The target was a SET domain-containing protein with this sequence: MVLEHSDAIEVRRSPGKGRGVFARRRIEAGEVIERVPVLVVPVEDLNQGSAWTSLGNYCFVWNKSTVALALGYGSLYNHSFRPNARYDDRGQQIKVFTSLREIEPGEEITVNYNGDPDDQSAVGFAVVEAKAEAPTRPRKRIKP

The starting design was a 77-residue minibinder: SDSHRPFPALLGRVQELAEEIAENGDEEALEELLELMDDHEDIFKVIYRNAKKNGGEKDPDGRAFIKVFEKWKAARQ

This is the structural model for those sequences.
Amino acid sequence: MVLEHSDAIEVRRSPGKGRGVFARRRIEAGEVIERVPVLVVPVEDLNQGSAWTSLGNYCFVWNKSTVALALGYGSLYNHSFRPNARYDDRGQQIKVFTSLREIEPGEEITVNYNGDPDDQSAVGFAVVEAKAEAPTRPRKRIKP
Amino acid sequence: SDSHRPFPALLGRVQELAEEIAENGDEEALEELLELMDDHEDIFKVIYRNAKKNGGEKDPDGRAFIKVFEKWKAARQ
């Protein structure tokens, strides 16, 4: 598989949510937004003494003892319970981000951190959803 | 595809489950926490070690998490 830079997306400030990934052009339903490699590392690399390092803020849980840092913009997508995109893992340690619907230029691209776009289970932090349209925040990263 | 959630979401969910267990003895929360421990055993060993070192036993939520982990670990021996 050849991994290419995407010209469809950019990183911008997302009010109340730090940074986020935004569409630079119309993205069609079902379009692959980004394919990124991940770096799989031991969970101990996220810990210094008895504290989590800031690296953990950008990682995904991977297996029983590891986490993964997604490259490209893969670690910067914000959460929504009304996402317009989904992420999936492929063999060879690749995360693929795919749109669920048409996304307009300037719209924030969001995913459901539970994996399944329809999963309404709590995600472990306060979720700020705009009233039916605007981007929302994830604020807190690491607690226990 | 799979259950590879962001790491901060895992930690936040653990905190929420511990709160529900400490407050209400919530059985569904307990079952979910145990499933997460089964899925990510060595990650939870680090979470537990941090909780013990950071005075988690001084806090009801921390105590709930610690008790669940110790029971889970004992059951696997």

The site centred on target residues Val43 to Val67, with a flank running from Tyr113 to Phe125. The binder's N-terminal loop lay along target Phe60 to Trp62, and its first helix presented Phe7 to a hydrophobic patch including target Leu46, Trp52 and Cys59. Its third helix began beside target Lys64 and ran past Trp52 toward Ser50. All structures and binding effects described here were computed, and none was measured.

Round 1 tested mutant V46M, and predicted target binding was diminished. Val46, in the binder's third helix, had rested against target Asn47 and Trp52. Methionine kept both and reached target Glu44, but the salt bridge from binder Arg49 to that glutamate disappeared. The longer side chain may have crowded a charge pair, so valine stayed.

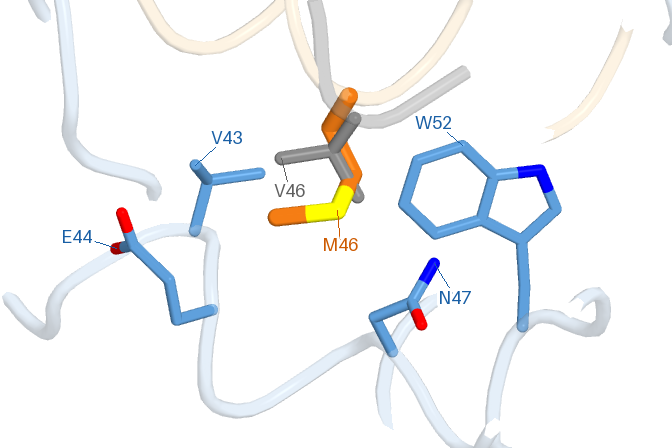
V46M beside target Glu44, Asn47 and Trp52, with the old side chain gray, the new one orange and target residues blue. These views use one predicted model apiece and draw its polar contacts as dashes; a bond that most other predictions lack is treated as absent in the text.

In round 2, the binder bearing D42G outperformed the baseline in the prediction. Asp42, near the start of the third helix, had made a backbone hydrogen bond with target Lys64 and touched target Ser65. Glycine kept only the backbone bond, and binder Glu41 lost its salt bridge to Lys64, so the contacts did not explain the gain. Possibly glycine let the main chain settle more comfortably against this target loop. D42G joined the baseline.

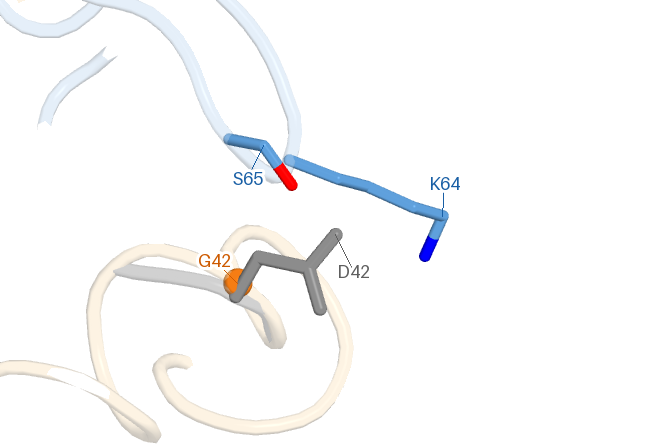
D42G with target Lys64 and Ser65.

Round 3 combined P6N, F7K and N50A, and modelled recognition of the target was far poorer. No reliable binding arrangement emerged, leaving no new contacts to read. Previously, binder Pro6 had touched target Phe60 and Tyr113, Phe7 had filled the hydrophobic patch, and Asn50 had hydrogen-bonded to target Asn47. Burying a charged lysine in that patch seemed the likeliest problem, though the three replacements were not separated. None was kept.

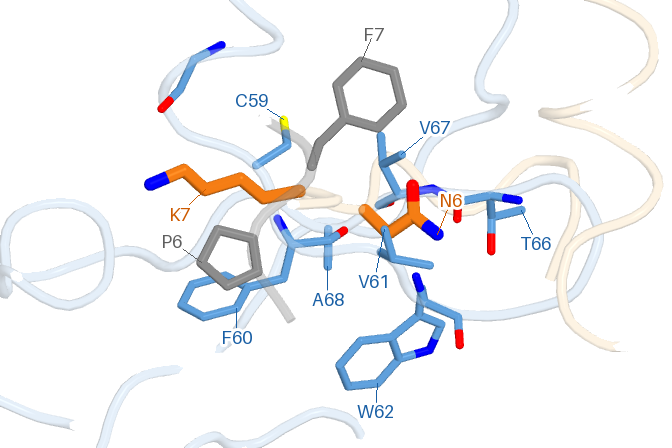
F7K and P6N laid onto the earlier design's pose, near target Cys59, Phe60, Val61 and Val67.

For round 4, with R5E, P6E and I47V, predicted binding deteriorated sharply relative to the baseline. Both glutamates found contacts: Glu5 kept the backbone bond to target Val61, and Glu6 added one to target Tyr113. Binder Val47 still met target Trp52, as isoleucine had. However, the binder moved on the target, and its Pro8 and Glu16 left target Gly56 and Gly124. Adjacent negative charges may have suited this partly aromatic surface poorly, but the valine could also have contributed. The set was dropped.

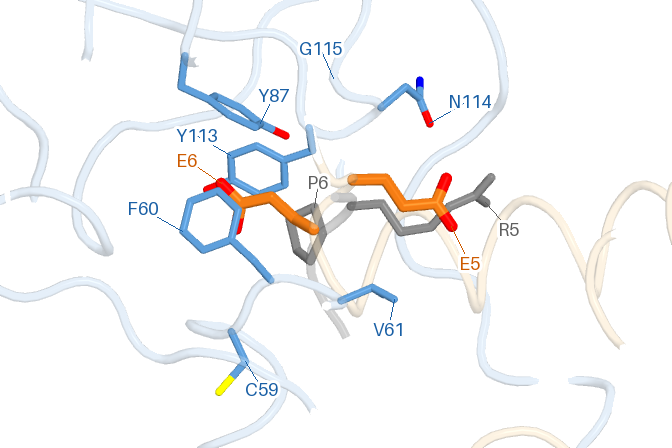
P6E and R5E with target Phe60, Val61, Tyr113 and Asn114.

Round 5 was mutant D39Q/E41W/N50W, and computed target binding was reduced. Binder position 39, in the second helix, only grazed the target either way. Trp41 still leaned on target Lys64 but lacked the backbone bond that Glu41 had made. Trp50 gained contact with target Trp52 while giving up the hydrogen bond to target Asn47. The added aromatic bulk apparently did not repay what was lost, and the baseline stood.

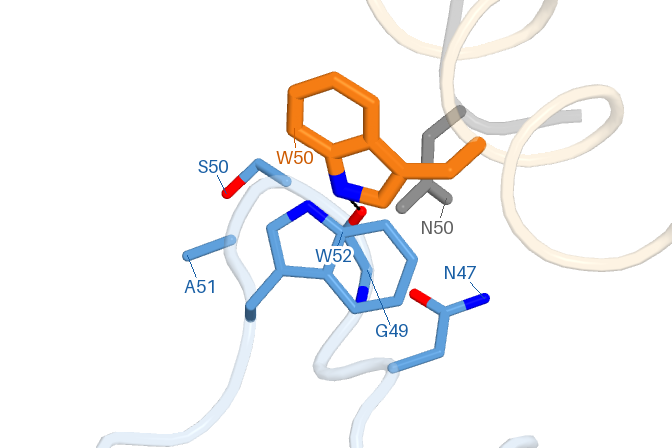
N50W with target Asn47, Ser50 and Trp52.

The round 6 binder, bearing L11A, E41D and I47V, was predicted to underperform the baseline. Leu11 in the first helix had covered part of target Trp52, whereas alanine made no lasting contact. Asp41 stayed beside target Lys64 without the backbone bond, and binder Val47 still touched Trp52. All three replacements shortened a side chain, and thinner cover over the tryptophan was one plausible cost. They were discarded.

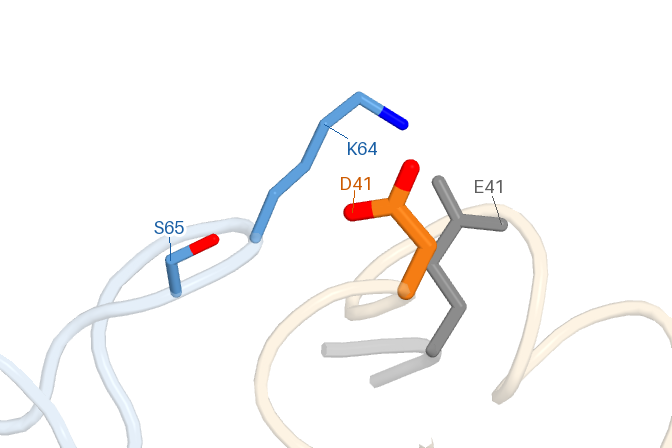
E41D with target Lys64 and Ser65.

In round 7's F7M variant, predicted recognition of the target was poorer. Methionine retained the backbone bond to target Cys59, stayed against Trp52 and Val67, and picked up Val61. It lost the ring's contacts with target Val43, Leu46 and Gly56. This single replacement suggested that hydrophobicity alone was insufficient, and that the patch preferred a broad, rigid ring to a narrow, flexible chain. Phe7 was retained.

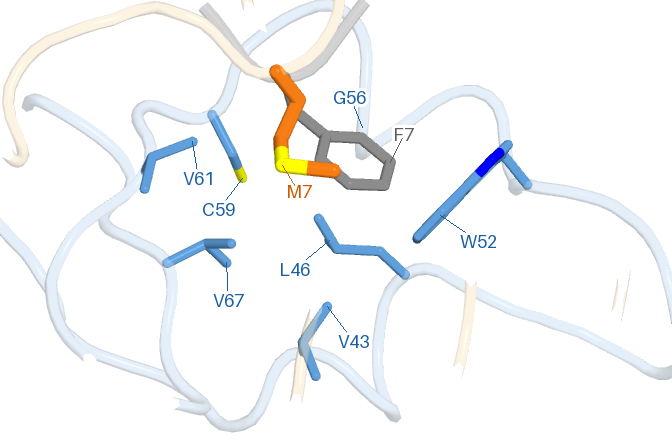
F7M among target Val43, Leu46, Trp52, Gly56, Cys59 and Val67.

With H4M in round 8, modelled binding persisted essentially unchanged. His4, in the binder's N-terminal loop, had hydrogen-bonded to target Asp89. Methionine exchanged that for nonpolar contact with target Val61 and Trp62, while the backbone bond to target Tyr87 survived. It looked like an even trade at a position with both kinds of partner nearby, and the baseline kept histidine.

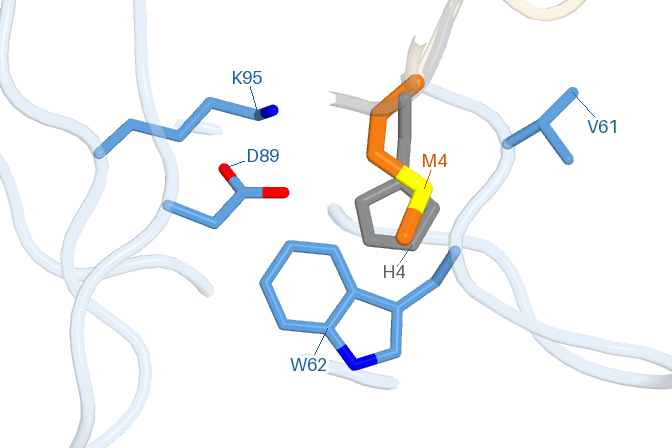
H4M with target Val61, Trp62 and Asp89.

Round 9 examined mutant N54Y, and predicted target binding was preserved. Asn54, far along the third helix, had hydrogen-bonded to the backbone of target Ser50. Tyrosine lay against target Gly49 and Ser50 instead, and binder Asn50 found a hydrogen bond to the Gly49 backbone. This edge of the site seemed to accept either chemistry, and the replacement was not adopted.

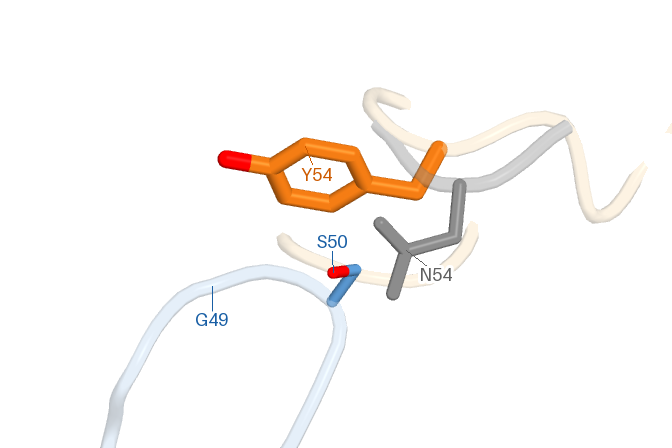
N54Y with target Gly49 and Ser50.

In round 10, the binder bearing G12P fell below the baseline in the prediction. Gly12 had only brushed target Gly124. Proline made fuller contact there, but binder Glu16 lost that same partner, and Phe7 and Pro8 slipped from target Val43 and Gly56. Proline lacks the amide hydrogen needed within a helix, so it may have distorted the first helix. Glycine remained.

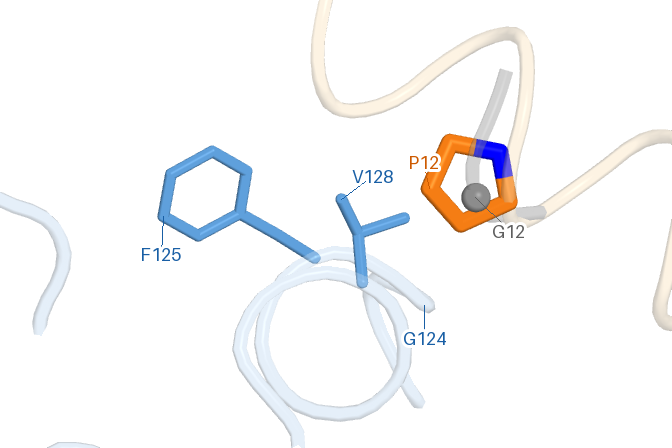
G12P with target Gly124 and Phe125.

In the H40F variant of round 11, computed recognition was intact. His40, in the loop before the third helix, had touched target Val61 and hydrogen-bonded to the backbone of target Asn63. Phenylalanine contacted both without that bond, and binder Glu41 lost its backbone bond to target Lys64. The larger nonpolar ring perhaps made up the difference. With no gain, the baseline was unchanged.

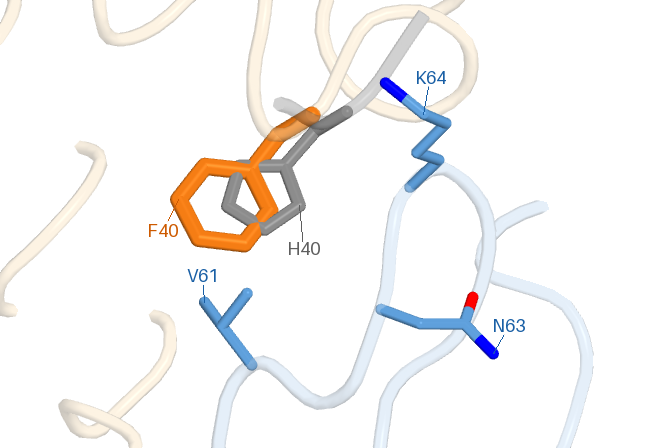
H40F with target Val61, Asn63 and Lys64.

For N50V in round 12, predicted binding stayed level with the baseline. Valine replaced the hydrogen bond to target Asn47 and the contact with target Ser50 by resting against Asn47 and Trp52. Binder Arg49 now hydrogen-bonded to Asn47. The asparagine's own bond therefore appeared dispensable, a reason for caution in blaming its loss for rounds 3 and 5. Valine was not carried forward.

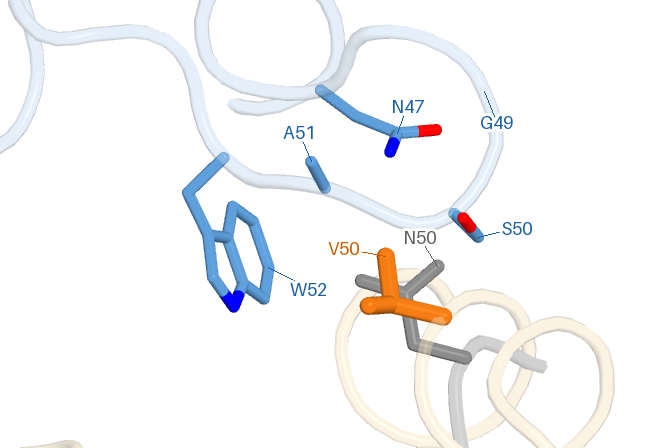
N50V with target Asn47, Ser50 and Trp52.

Round 13 was mutant R5K, and modelled target binding was maintained. Arg5 in the N-terminal loop had engaged target Val61 backbone to backbone, and lysine did the same. An interaction made by the main chain would be expected to survive a swap between two long, positive side chains. Arginine stayed.

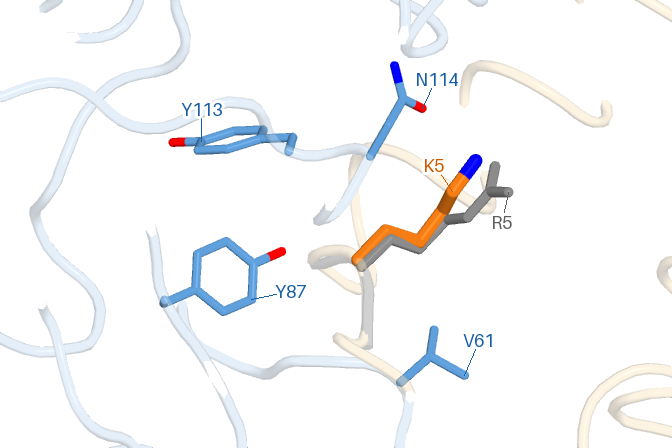
R5K with target Val61, Tyr87 and Asn114.

The round 14 binder, bearing L11N, V46S and I47M, did worse than the baseline in the prediction. All three positions faced target Trp52. Binder Asn11 scarcely reached it, while Ser46 and Met47 remained in contact, and the serine added hydrogen bonds to target Glu44 and Asn47. As in round 6, removing Leu11 accompanied a decline. Polar groups probably made poor substitutes around the tryptophan ring, although no single replacement was isolated. The set was rejected.

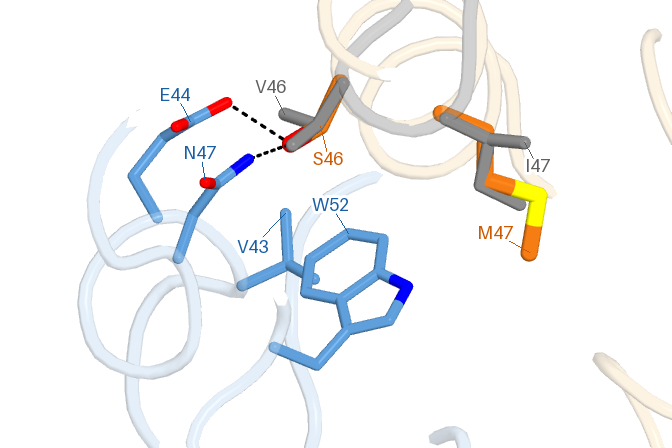
V46S and I47M with target Glu44, Asn47 and Trp52.

In round 15's H4N/P6K/K53A variant, predicted recognition of the target was better. Asn4 kept the backbone bond to target Tyr87 and hydrogen-bonded to target Lys95 instead of Asp89. Lys6 preserved proline's contacts with target Phe60 and Tyr113, reached Tyr58, and hydrogen-bonded to the backbones of target Ser75 and Tyr113. Ala53 largely gave up lysine's contact with target Ser50, while binder Ala9 gained target Tyr113 and Val123.

A lysine at position 6 could plausibly lay its hydrocarbon stem along the aromatic rings and offer its amine to a carbonyl, but the credit belonged to the three replacements together. Binder Phe7 also lost target Val43 and Val67, so those contacts appeared nonessential. All three entered the baseline.

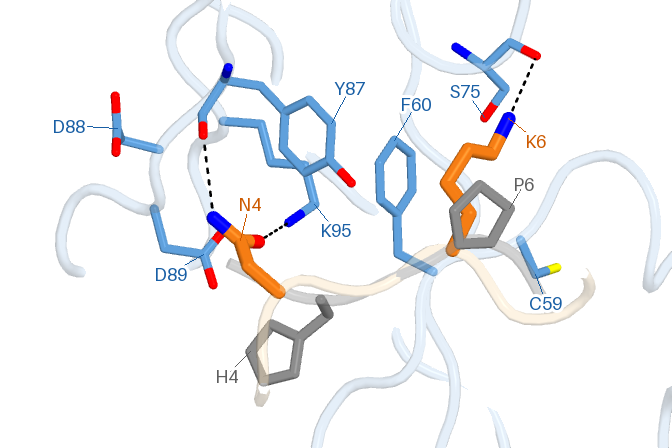
H4N and P6K with target Phe60, Ser75, Tyr87, Asp89 and Lys95.

With H40V, I47M and K73A in round 16, computed binding held steady. Binder Val40 touched target Lys64 in place of histidine's Val61 and Asn63, and Glu41 again lost its backbone bond. Binder Met47 only skimmed target Trp52, and position 73, in the fourth helix, had no persistent target contact before or after. The contacts did not explain why these losses cost so little. The baseline was kept.

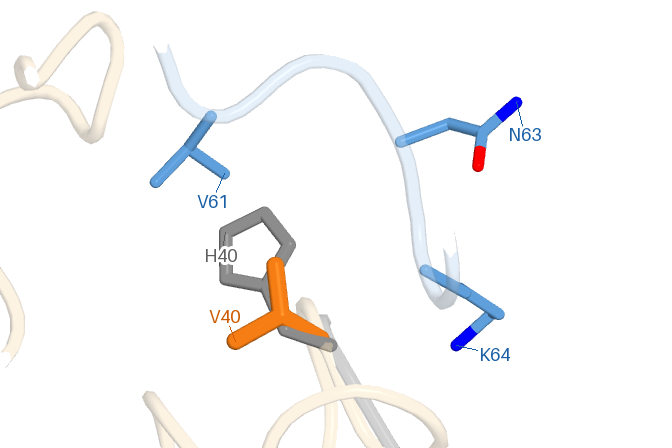
H40V with target Val61, Asn63 and Lys64.

Round 17 tested mutant I43P, and predicted target binding was greatly diminished. Binder Ile43, early in the third helix, had touched target Val43 and Ser65 and made a backbone hydrogen bond with target Lys64. Proline kept only the Val43 contact. Binder Asp38 and His40 also lost their bonds to target Lys64 and Asn63, and Phe7 lost side-chain contact with target Cys59. Proline cannot donate a backbone hydrogen bond, which probably unsettled the whole junction. Isoleucine stayed.

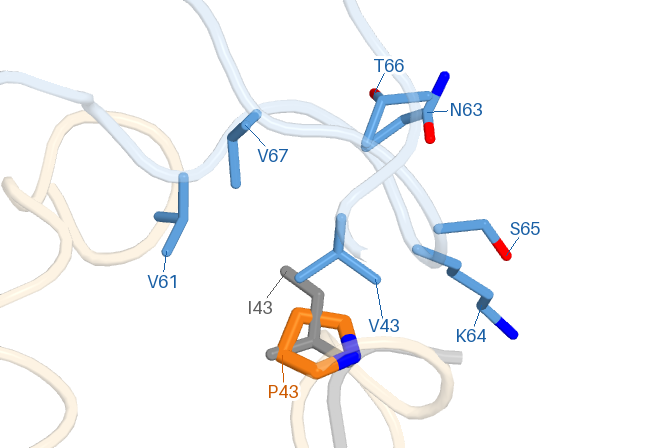
I43P with target Val43, Asn63, Lys64 and Ser65.

The best design overall was the round 15 binder, carrying H4N, P6K, D42G and K53A. It was predicted to bind far better than the starting design, with a confidently modelled interface.

Its sequence was: SDSNRKFPALLGRVQELAEEIAENGDEEALEELLELMDDHEGIFKVIYRNAKANGGEKDPDGRAFIKVFEKWKAARQ

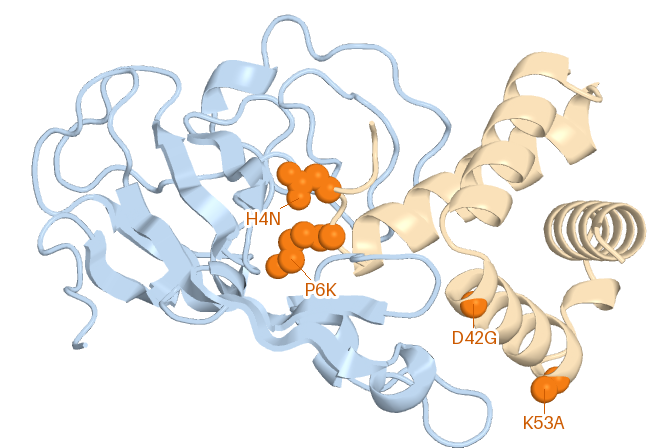
The whole final complex, with the target pale blue, the binder pale orange and side chains that differ from the start as orange spheres.

Taken together, the predictions favored an aromatic ring at binder position 7, set against target Leu46, Trp52 and Cys59. They favored nonpolar cover for Trp52 from binder Leu11, Val46 and Ile47, although the evidence for positions 11 and 47 came only from combined replacements. Main-chain pairing also appeared to carry the interface: binder positions 5 to 7 with target Val61, Tyr113 and Cys59, and binder Gly42 and Ile43 with target Lys64. Glycine was preferred to aspartate at 42, and Asn4 and Lys6 were favored as a set with Ala53. Binder positions 4, 40, 50 and 54 each tolerated a more hydrophobic residue without predicted gain, and position 5 accepted arginine or lysine.

The predictions argued against proline at binder positions 12 and 43 and methionine at 7 and 46. On the less direct evidence of combined replacements, they also disfavored a charge at 7, paired acidic residues at 5 and 6, and small or polar side chains at the positions covering target Trp52.